Editing a minibinder against a DUF7704 domain-containing protein

The target is a DUF7704 domain-containing protein from Dikarya.

Target sequence: MTPTIPFAYKLFFIYIEPISALAGAYYAALEPTAYLRDLSLPSAPAPTSALGLGVTQQTTMALYQLANLYLLFALNEHLVLSSTQSLKTWRRLLFCLLVADFGHLATMAPLGARVFWAVYEWNAMVWGSVGFVYLGATMRMCFLRGVGVVDDCPGKKEH

Starting minibinder sequence: GAAERFAAAFALLYIYLFDDDDDDREEAKSGMEYLLEEAIEDGSPENDGLIAFLSFVVFMARFLDSN

Co-folded model of the target and the binder:
């Protein structure tokens, strides 16, 4: 009854994605001007962050709270998934993160619909916030649908 | 509205991923397709995030189910 989870899932979910979340925490907390400025498309640089007047204290507090949640995400994903081989646990945690992907995409909508498909306009911050979410959601959908996952239970058969 | 569509999308995605009955999963997939079409017809900018996510999920569901 010991299912085998492919290395690609372990590498991505236990290491790559948590590290990317820590990078998000860093920018939100320690580089807030760059974070706010770069989370945009070139076609609409309406720059509150570029005014040079700085980020309001309320916005700074919200970014610190966001950074703390990025840290929570990284810790939970790394520590929970590295501590178990239970497919039930993996599926539940990855579904929660898939819901978070949905929520994250929804928060990006004020940048306009182009943010979701105009990849040639994406800077590094947008690649990290939108492109990496698509990659993560792809990996989660594949895992939840059993792609590459060896199941010890008889009768489970791909197509 | 948008809030209703978000709630429905979560419920259908959960059924699609976790329900044991093939018919229920197919109905959930069709439901997500319907929500996507409805959000596109609405045309409201507040649905842009939902459209992006449902487009992705419907594409992945169709791709994975056909393989």
């Amino acid at each position: 009854m010991t299912p085998t989870i492919p290395f690609a899932y372990k590498l991505f979910f236990i290491y790559i994605e948590p590290i990317s979340a820590l990078a998000g925490a860093y920018y939100a907390a320690l580089e807030p001007t760059a974070y706010l400025r770069d989370l945009s498309l070139p076609s609409a640089p309406a720059p509150t962050s570029a005014l040079g007047l700085g980020v309001t204290q309320q916005t700074t507090m919200a970014l610190y709270q966001l950074a703390n949640l990025y840290l929570l995400f990284a810790l939970n994903e790394h520590l929970v998934l590295s501590s178990t081989q239970s497919l039930k646990t993996w599926r539940r945690l990855l579904f929660c993160l898939l819901v978070a992907d949905f929520g994250h995409l929804a928060t990006m909508a004020p940048l306009g619909a182009r943010v979701f498909w105009a990849v040639y306009e994406w800077n590094a911050m947008v690649w990290g916030s939108v492109g990496f979410v698509y990659l993560g959601a792809t990996m989660r959908m594949c895992f939840l649908r059993g792609v590459g996952v060896v199941d010890d239970c008889p009768g489970k058969k791909e197509h | 509205g948008a809030a209703e569509r978000f709630a429905a999308a979560f419920a259908l995605l959960y059924i699609y991923l976790f329900d044991d009955d093939d018919d229920d999963r197919e109905e959930a997939k069709s439901g997500m397709e319907y929500l996507l079409e409805e959000a596109i017809e609405d045309g409201s900018p507040e649905n842009d995030g939902l459209i992006a996510f449902l487009s992705f999920v419907v594409f992945m569901a169709r791709f994975l189910d056909s393989n």

Every structure and binding outcome here is a computed prediction, not a measurement.

What does p.Gly49Ile+p.Phe53Tyr, in the binder's third helix, do to the starting design? It is predicted to impair binding, so the starting design remains the baseline. Binder Gly49 grazes target Leu105, Ala106, Ala109 and Phe116, while binder Phe53 rests against target Phe102. The candidate has no reliable modeled position on the target, so its contacts are unknown. Isoleucine may crowd a tight spot, or tyrosine's hydroxyl may suit the nonpolar surface poorly.

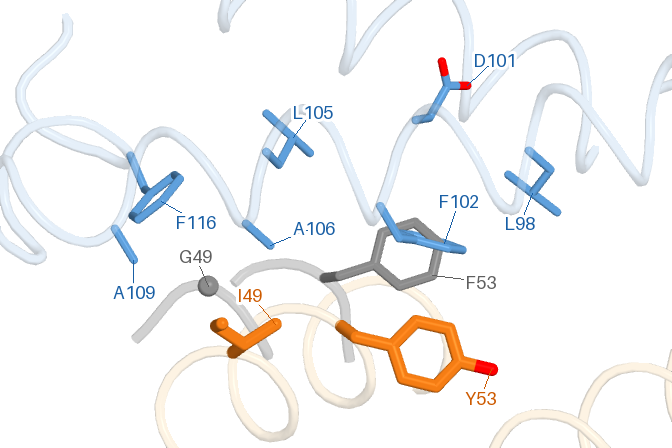
The p.Gly49Ile+p.Phe53Tyr edits, with old side chains in gray, new ones in orange, and target residues including Phe102, Ala106 and Phe116 in blue. Each close-up shows one of several predicted models, with close polar atoms joined by dashes; the text follows the consensus of the predictions, so the two can differ.

How does p.Tyr14Phe+p.Gly49Ile fare? It is computed to be unfavorable, again without a dependable bound structure. Binder Tyr14, in the first helix, lies against target Phe95, and phenylalanine keeps its ring while removing the hydroxyl. The isoleucine shared with the previous candidate is a natural suspect, although neither candidate tests it alone.

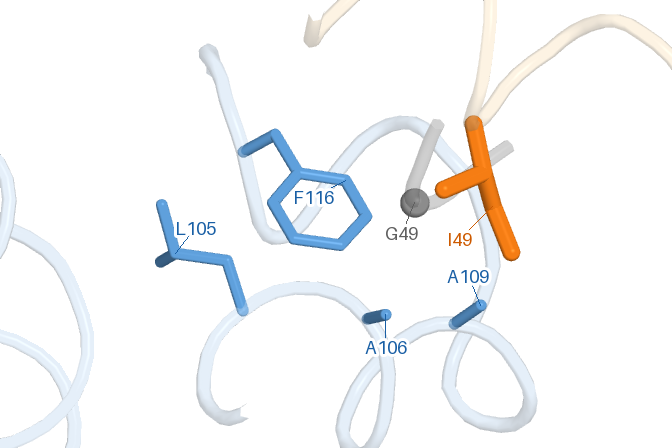
The p.Gly49Ile edit beside target Leu105, Ala106, Ala109 and Phe116.

What happens with p.Leu17Phe in the first helix? It is predicted to improve binding and enters the baseline. Binder Leu17 touches target Phe95, Leu144 and Arg145. Phenylalanine keeps those partners, reaches target Met141 and makes a backbone hydrogen bond to target Arg91. Elsewhere, binder Phe56 and Val57 gain contact with target Met141, and binder Arg25 no longer sits near the like charge of target Arg145. The larger, flat ring plausibly fills this mostly hydrophobic patch better and helps the surrounding helices settle.

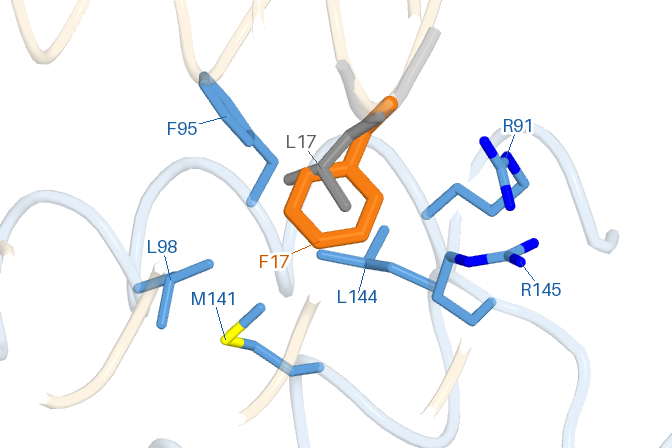
The p.Leu17Phe edit among target Arg91, Phe95, Leu98, Met141, Leu144 and Arg145.

What comes of p.Asp48Tyr+p.Met60Trp, which adds aromatic rings to the third helix? The pair is computed to be strongly unfavorable and is dropped. Binder Asp48 only skims target Ala109, Ala113 and Phe116, whereas binder Met60 packs against target Met141. Rigid tryptophan may not fit where flexible methionine does, but the candidate cannot be placed with confidence, and either edit could be responsible.

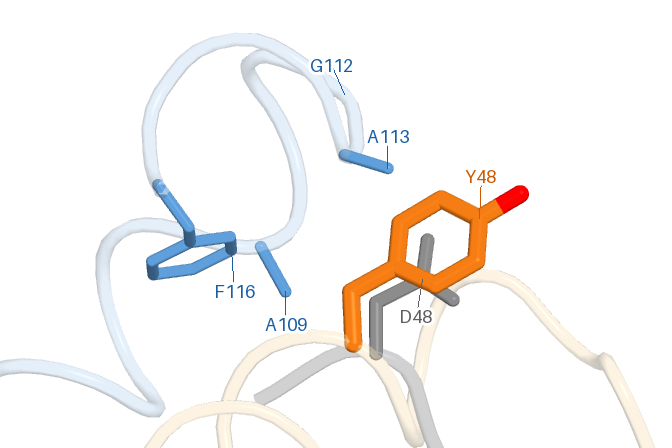
The p.Asp48Tyr edit near target Ala109, Gly112, Ala113 and Phe116.

How about p.Asp20Glu+p.Leu64Val? This candidate is predicted to impair binding severely, and its bound arrangement is uncertain. Binder Asp20 sits in a loop, in glancing contact with target Lys157. Binder Leu64, on the third helix, nestles against target Met141, Cys142 and Arg145. Since glutamate preserves the loop's charge, the likelier cause is valine, which has less reach than leucine and is less suited to helices, though the pairing leaves this open.

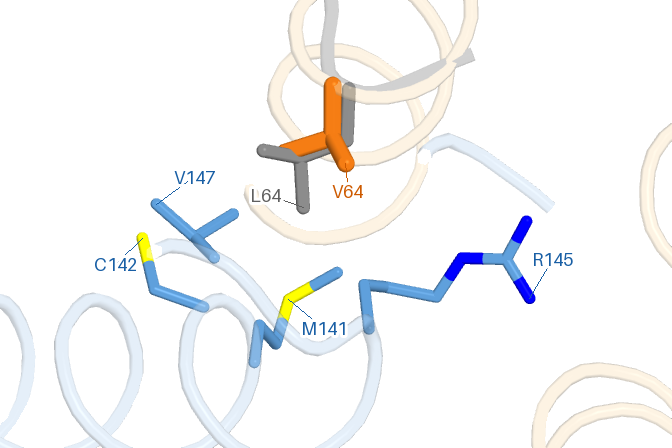
The p.Leu64Val edit beside target Met141, Cys142, Arg145 and Val147.

What is the effect of p.Leu13Phe+p.Ala52Phe, spanning the first and third helices? It is computed to be unfavorable, and the baseline stands. Binder Phe13 meets target Phe95, Leu98 and Phe102, just as leucine does. Binder Ala52 touches target Phe116, but Phe52 lies against target Tyr134 instead. Meanwhile, binder Phe6 loses target Ala106, binder Phe56 loses target Thr138 and Met141, and binder Arg25 again approaches target Arg145. Together, the larger side chains seem to shift the binder at the expense of existing packing.

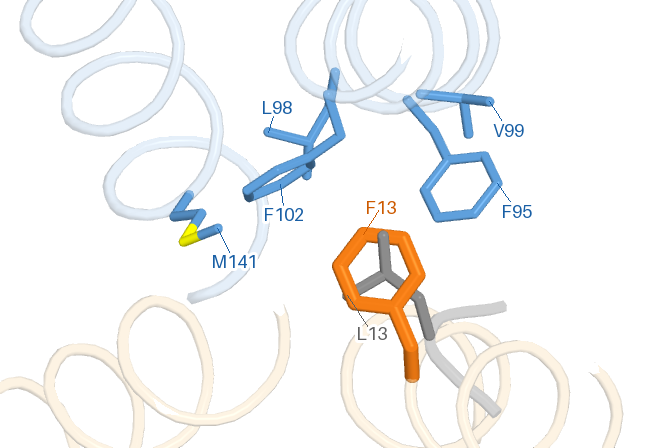
The p.Leu13Phe edit among target Phe95, Leu98, Val99, Phe102 and Met141.

What does p.Asp48Glu, a longer side chain with the same charge, do? It is predicted to impair binding and is set aside. Where binder Asp48 hardly reaches the target, Glu48 rests on target Ala113 and hydrogen bonds to its backbone. These added contacts do not explain the result, a reminder that a new hydrogen bond need not make a better design.

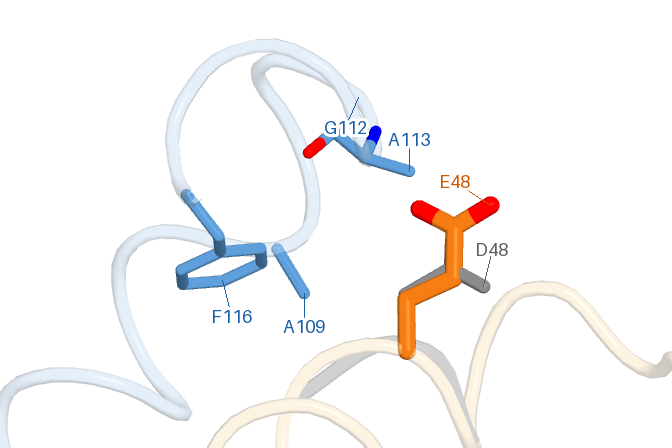
The p.Asp48Glu edit near target Ala109, Gly112, Ala113 and Phe116.

How does the design respond to p.Val57Ala in the third helix? The edit is computed to be favorable and joins Phe17 in the baseline. Binder Val57 contacts target Phe102 and Met141, while alanine keeps only Phe102. The contacts alone offer no reason for the gain. Alanine does favor helices more than valine, and its small size may leave neighboring side chains room to settle.

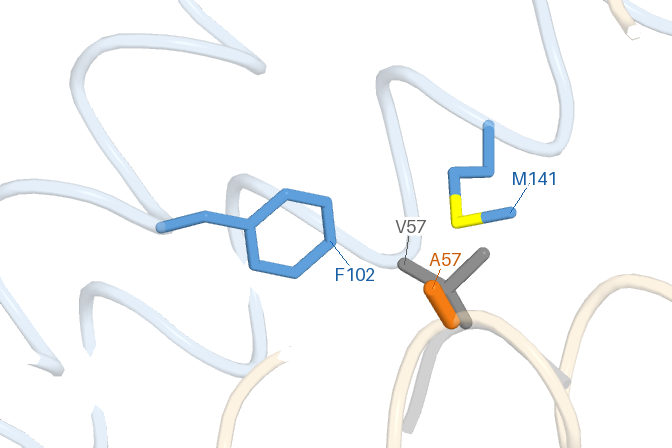
The p.Val57Ala edit beside target Phe102 and Met141.

Where does p.Asp48Thr+p.Phe53Tyr lead? It is predicted to impair binding greatly and is not kept. Binder Thr48 packs against target Ala109, Ala113 and Phe116, which aspartate only brushes. Binder Tyr53 retains the contact with target Phe102, but binder Phe10 loses its own contact with that ring. The added hydroxyl might disturb this aromatic cluster, which would fit the earlier candidate carrying Tyr53, but neither separates it from its partner edit.

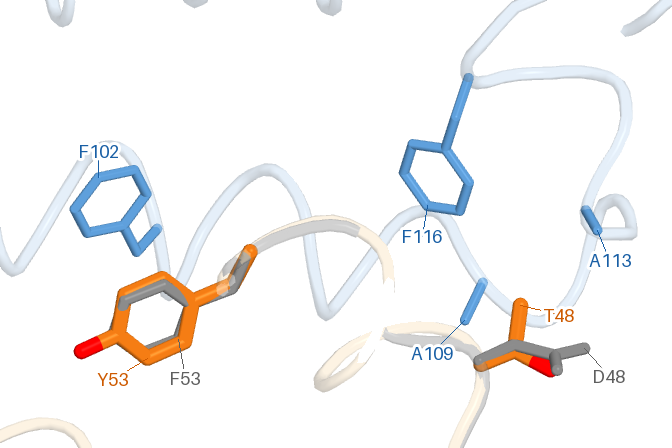
The p.Asp48Thr+p.Phe53Tyr edits with target Phe102, Ala109, Ala113 and Phe116.

What about p.Phe56Val, in the middle of the third helix? It is computed to be highly unfavorable. Binder Phe56 spans target Phe102, Tyr134, Ala137, Thr138 and Met141, and the candidate yields no trustworthy complex to compare. Valine is also hydrophobic, but it is probably too small to cover so broad a surface.

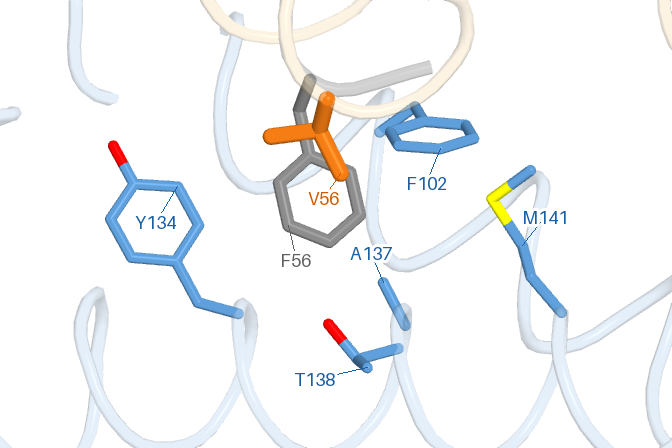
The p.Phe56Val edit among target Phe102, Tyr134, Ala137, Thr138 and Met141.

How does p.Phe17Trp+p.Asp65Gln compare with the baseline? It is predicted to impair binding sharply, leaving the binder's placement unresolved. Binder Phe17 fits among target Phe95, Leu98, Met141, Leu144 and Arg145, and binder Asp65, near the end of the third helix, forms a salt bridge with that same arginine. Tryptophan may overfill the patch, and neutral glutamine cannot preserve the charge pairing. Either or both could matter.

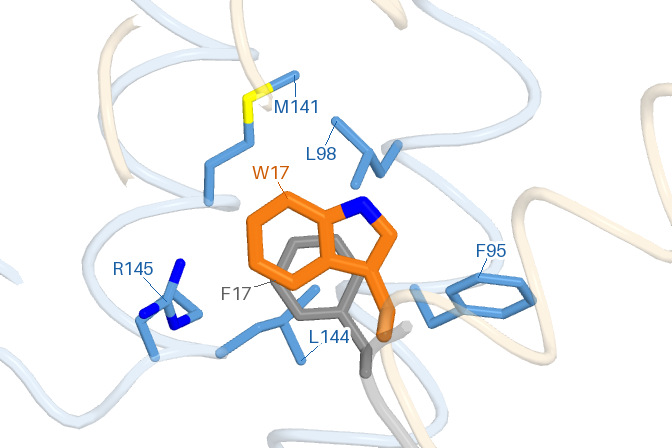
The p.Phe17Trp edit among target Phe95, Leu98, Met141, Leu144 and Arg145.

What follows from p.Gly49Glu alone? It is computed to be very unfavorable, with no convincing bound structure. In the baseline, binder Gly49 lightly touches target Ala106, Ala109 and Phe116. Glutamate would bring both bulk and charge to this nonpolar spot. Taken with the isoleucine candidates, this suggests there is little room here for a sizable side chain.

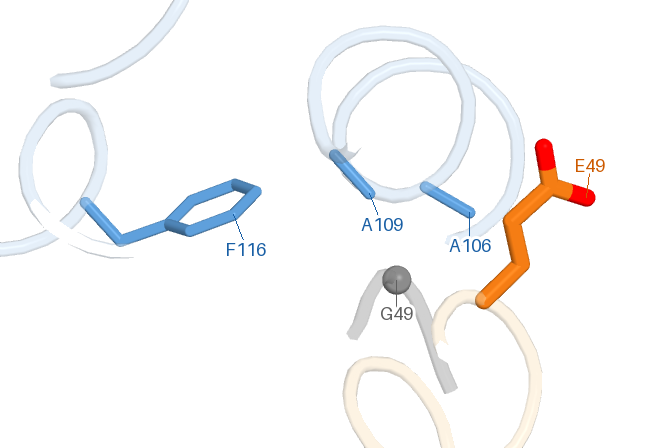
The p.Gly49Glu edit facing target Ala106, Ala109 and Phe116.

What does p.Leu64Asp change? It is predicted to impair binding by a wide margin. Binder Leu64 lies against target Met141, Cys142 and Arg145, and although aspartate could in principle pair with the arginine, no reliable complex emerges. As with valine at this position, the result is consistent with a need for leucine's nonpolar reach.

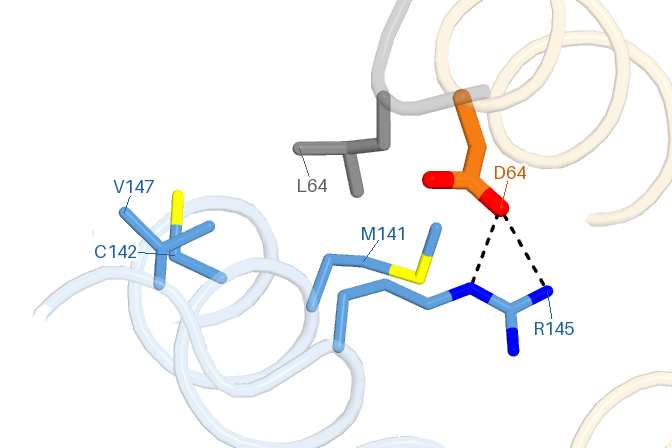
The p.Leu64Asp edit beside target Met141, Cys142, Arg145 and Val147.

How does p.Phe56Met+p.Met60Lys, on adjacent turns of the third helix, turn out? It is computed to be strongly unfavorable, and its contacts cannot be established. In the baseline, binder Phe56 and Met60 both lean on target Thr138 and Met141. The candidate removes a broad ring and puts a charge next to a largely hydrophobic surface, and either change could plausibly undermine that packing.

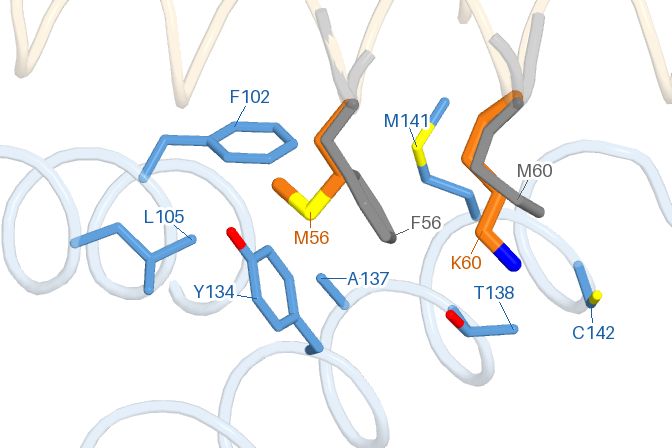
The p.Phe56Met+p.Met60Lys edits laid onto the baseline's pose, with target residues including Phe102, Tyr134, Thr138 and Met141.

What is the result of p.Lys29Ile+p.Asn47Tyr, in the second and third helices? The pair is predicted to improve binding, and both edits are carried forward. Neither binder position has a consistent contact with the target before or after, and binder Met60 loses its contact with target Thr138, so the interface does not account for the gain. An effect on the binder's own fold is possible, but neither edit can be credited separately.

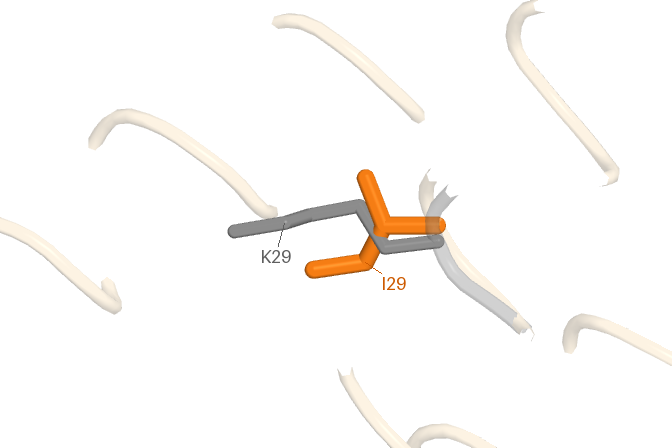
The p.Lys29Ile edit, with no target residue close enough to be drawn.

What does p.Phe56Val do on this updated baseline? It is again computed to be highly unfavorable and is discarded. This time the contacts can be compared: binder Val56 keeps target Phe102 and Tyr134 but gives up Ala137, Thr138 and Met141. Binder Met60 regains target Thr138, while binder Phe18 loses target Arg91. The smaller footprint supports the idea that this position needs the full reach of the ring.

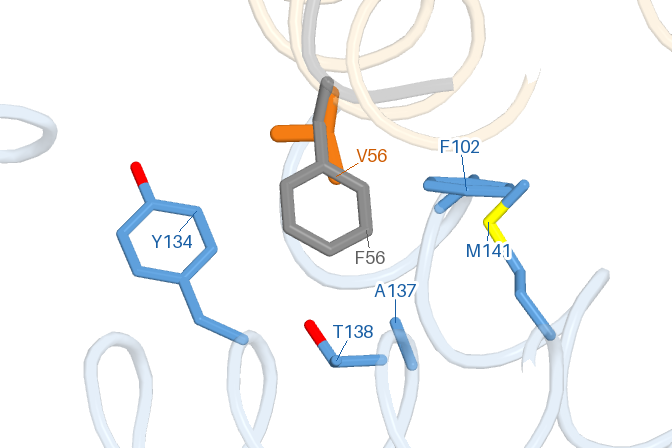
The p.Phe56Val edit shown with target Phe102, Tyr134, Ala137, Thr138 and Met141.

The best design overall carries p.Leu17Phe+p.Lys29Ile+p.Asn47Tyr+p.Val57Ala. It is predicted to bind far better than the starting design, and its interface is modeled with confidence.

Final minibinder sequence: GAAERFAAAFALLYIYFFDDDDDDREEAISGMEYLLEEAIEDGSPEYDGLIAFLSFAVFMARFLDSN

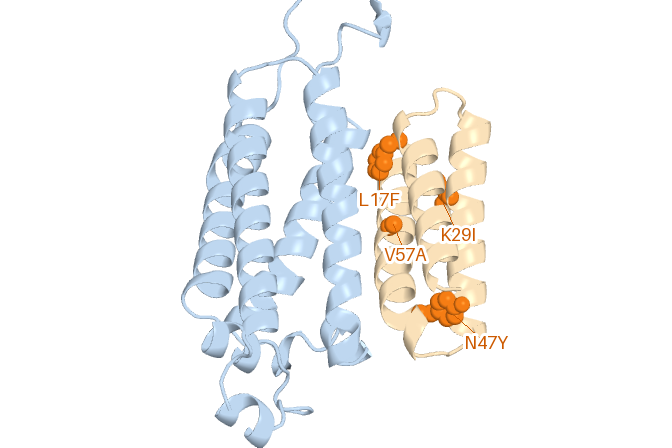
The whole final complex, with the target in pale blue, the binder in pale orange and the side chains that differ from the start as orange spheres.

For this target, the predictions favor a binder that lays two largely hydrophobic helix faces across the target's helices. On the binder's first helix, Phe6, Phe10, Leu13, Tyr14 and Phe18 cover the target stretch from Arg91 to Ala106, and position 17 does better with phenylalanine than leucine. On the third helix, the favored side chains are a broad phenylalanine at 56, another at 53 against target Phe102, and nonpolar Met60 and Leu64 against target Met141. Target Arg145 supplies a polar anchor, with a hydrogen bond to binder Tyr16 and a salt bridge to binder Asp65, though neither is tested alone.

Between these larger residues, the predictions favor keeping the binder small, with glycine at 49, alanine at 57 and perhaps alanine at 52. They also favor retaining Asp48 and taking Ile29 and Tyr47 as a pair. They argue most directly against shrinking binder Phe56 or putting an acidic residue at 49 or 64, and more tentatively against tyrosine at 53 or tryptophan at 17 or 60.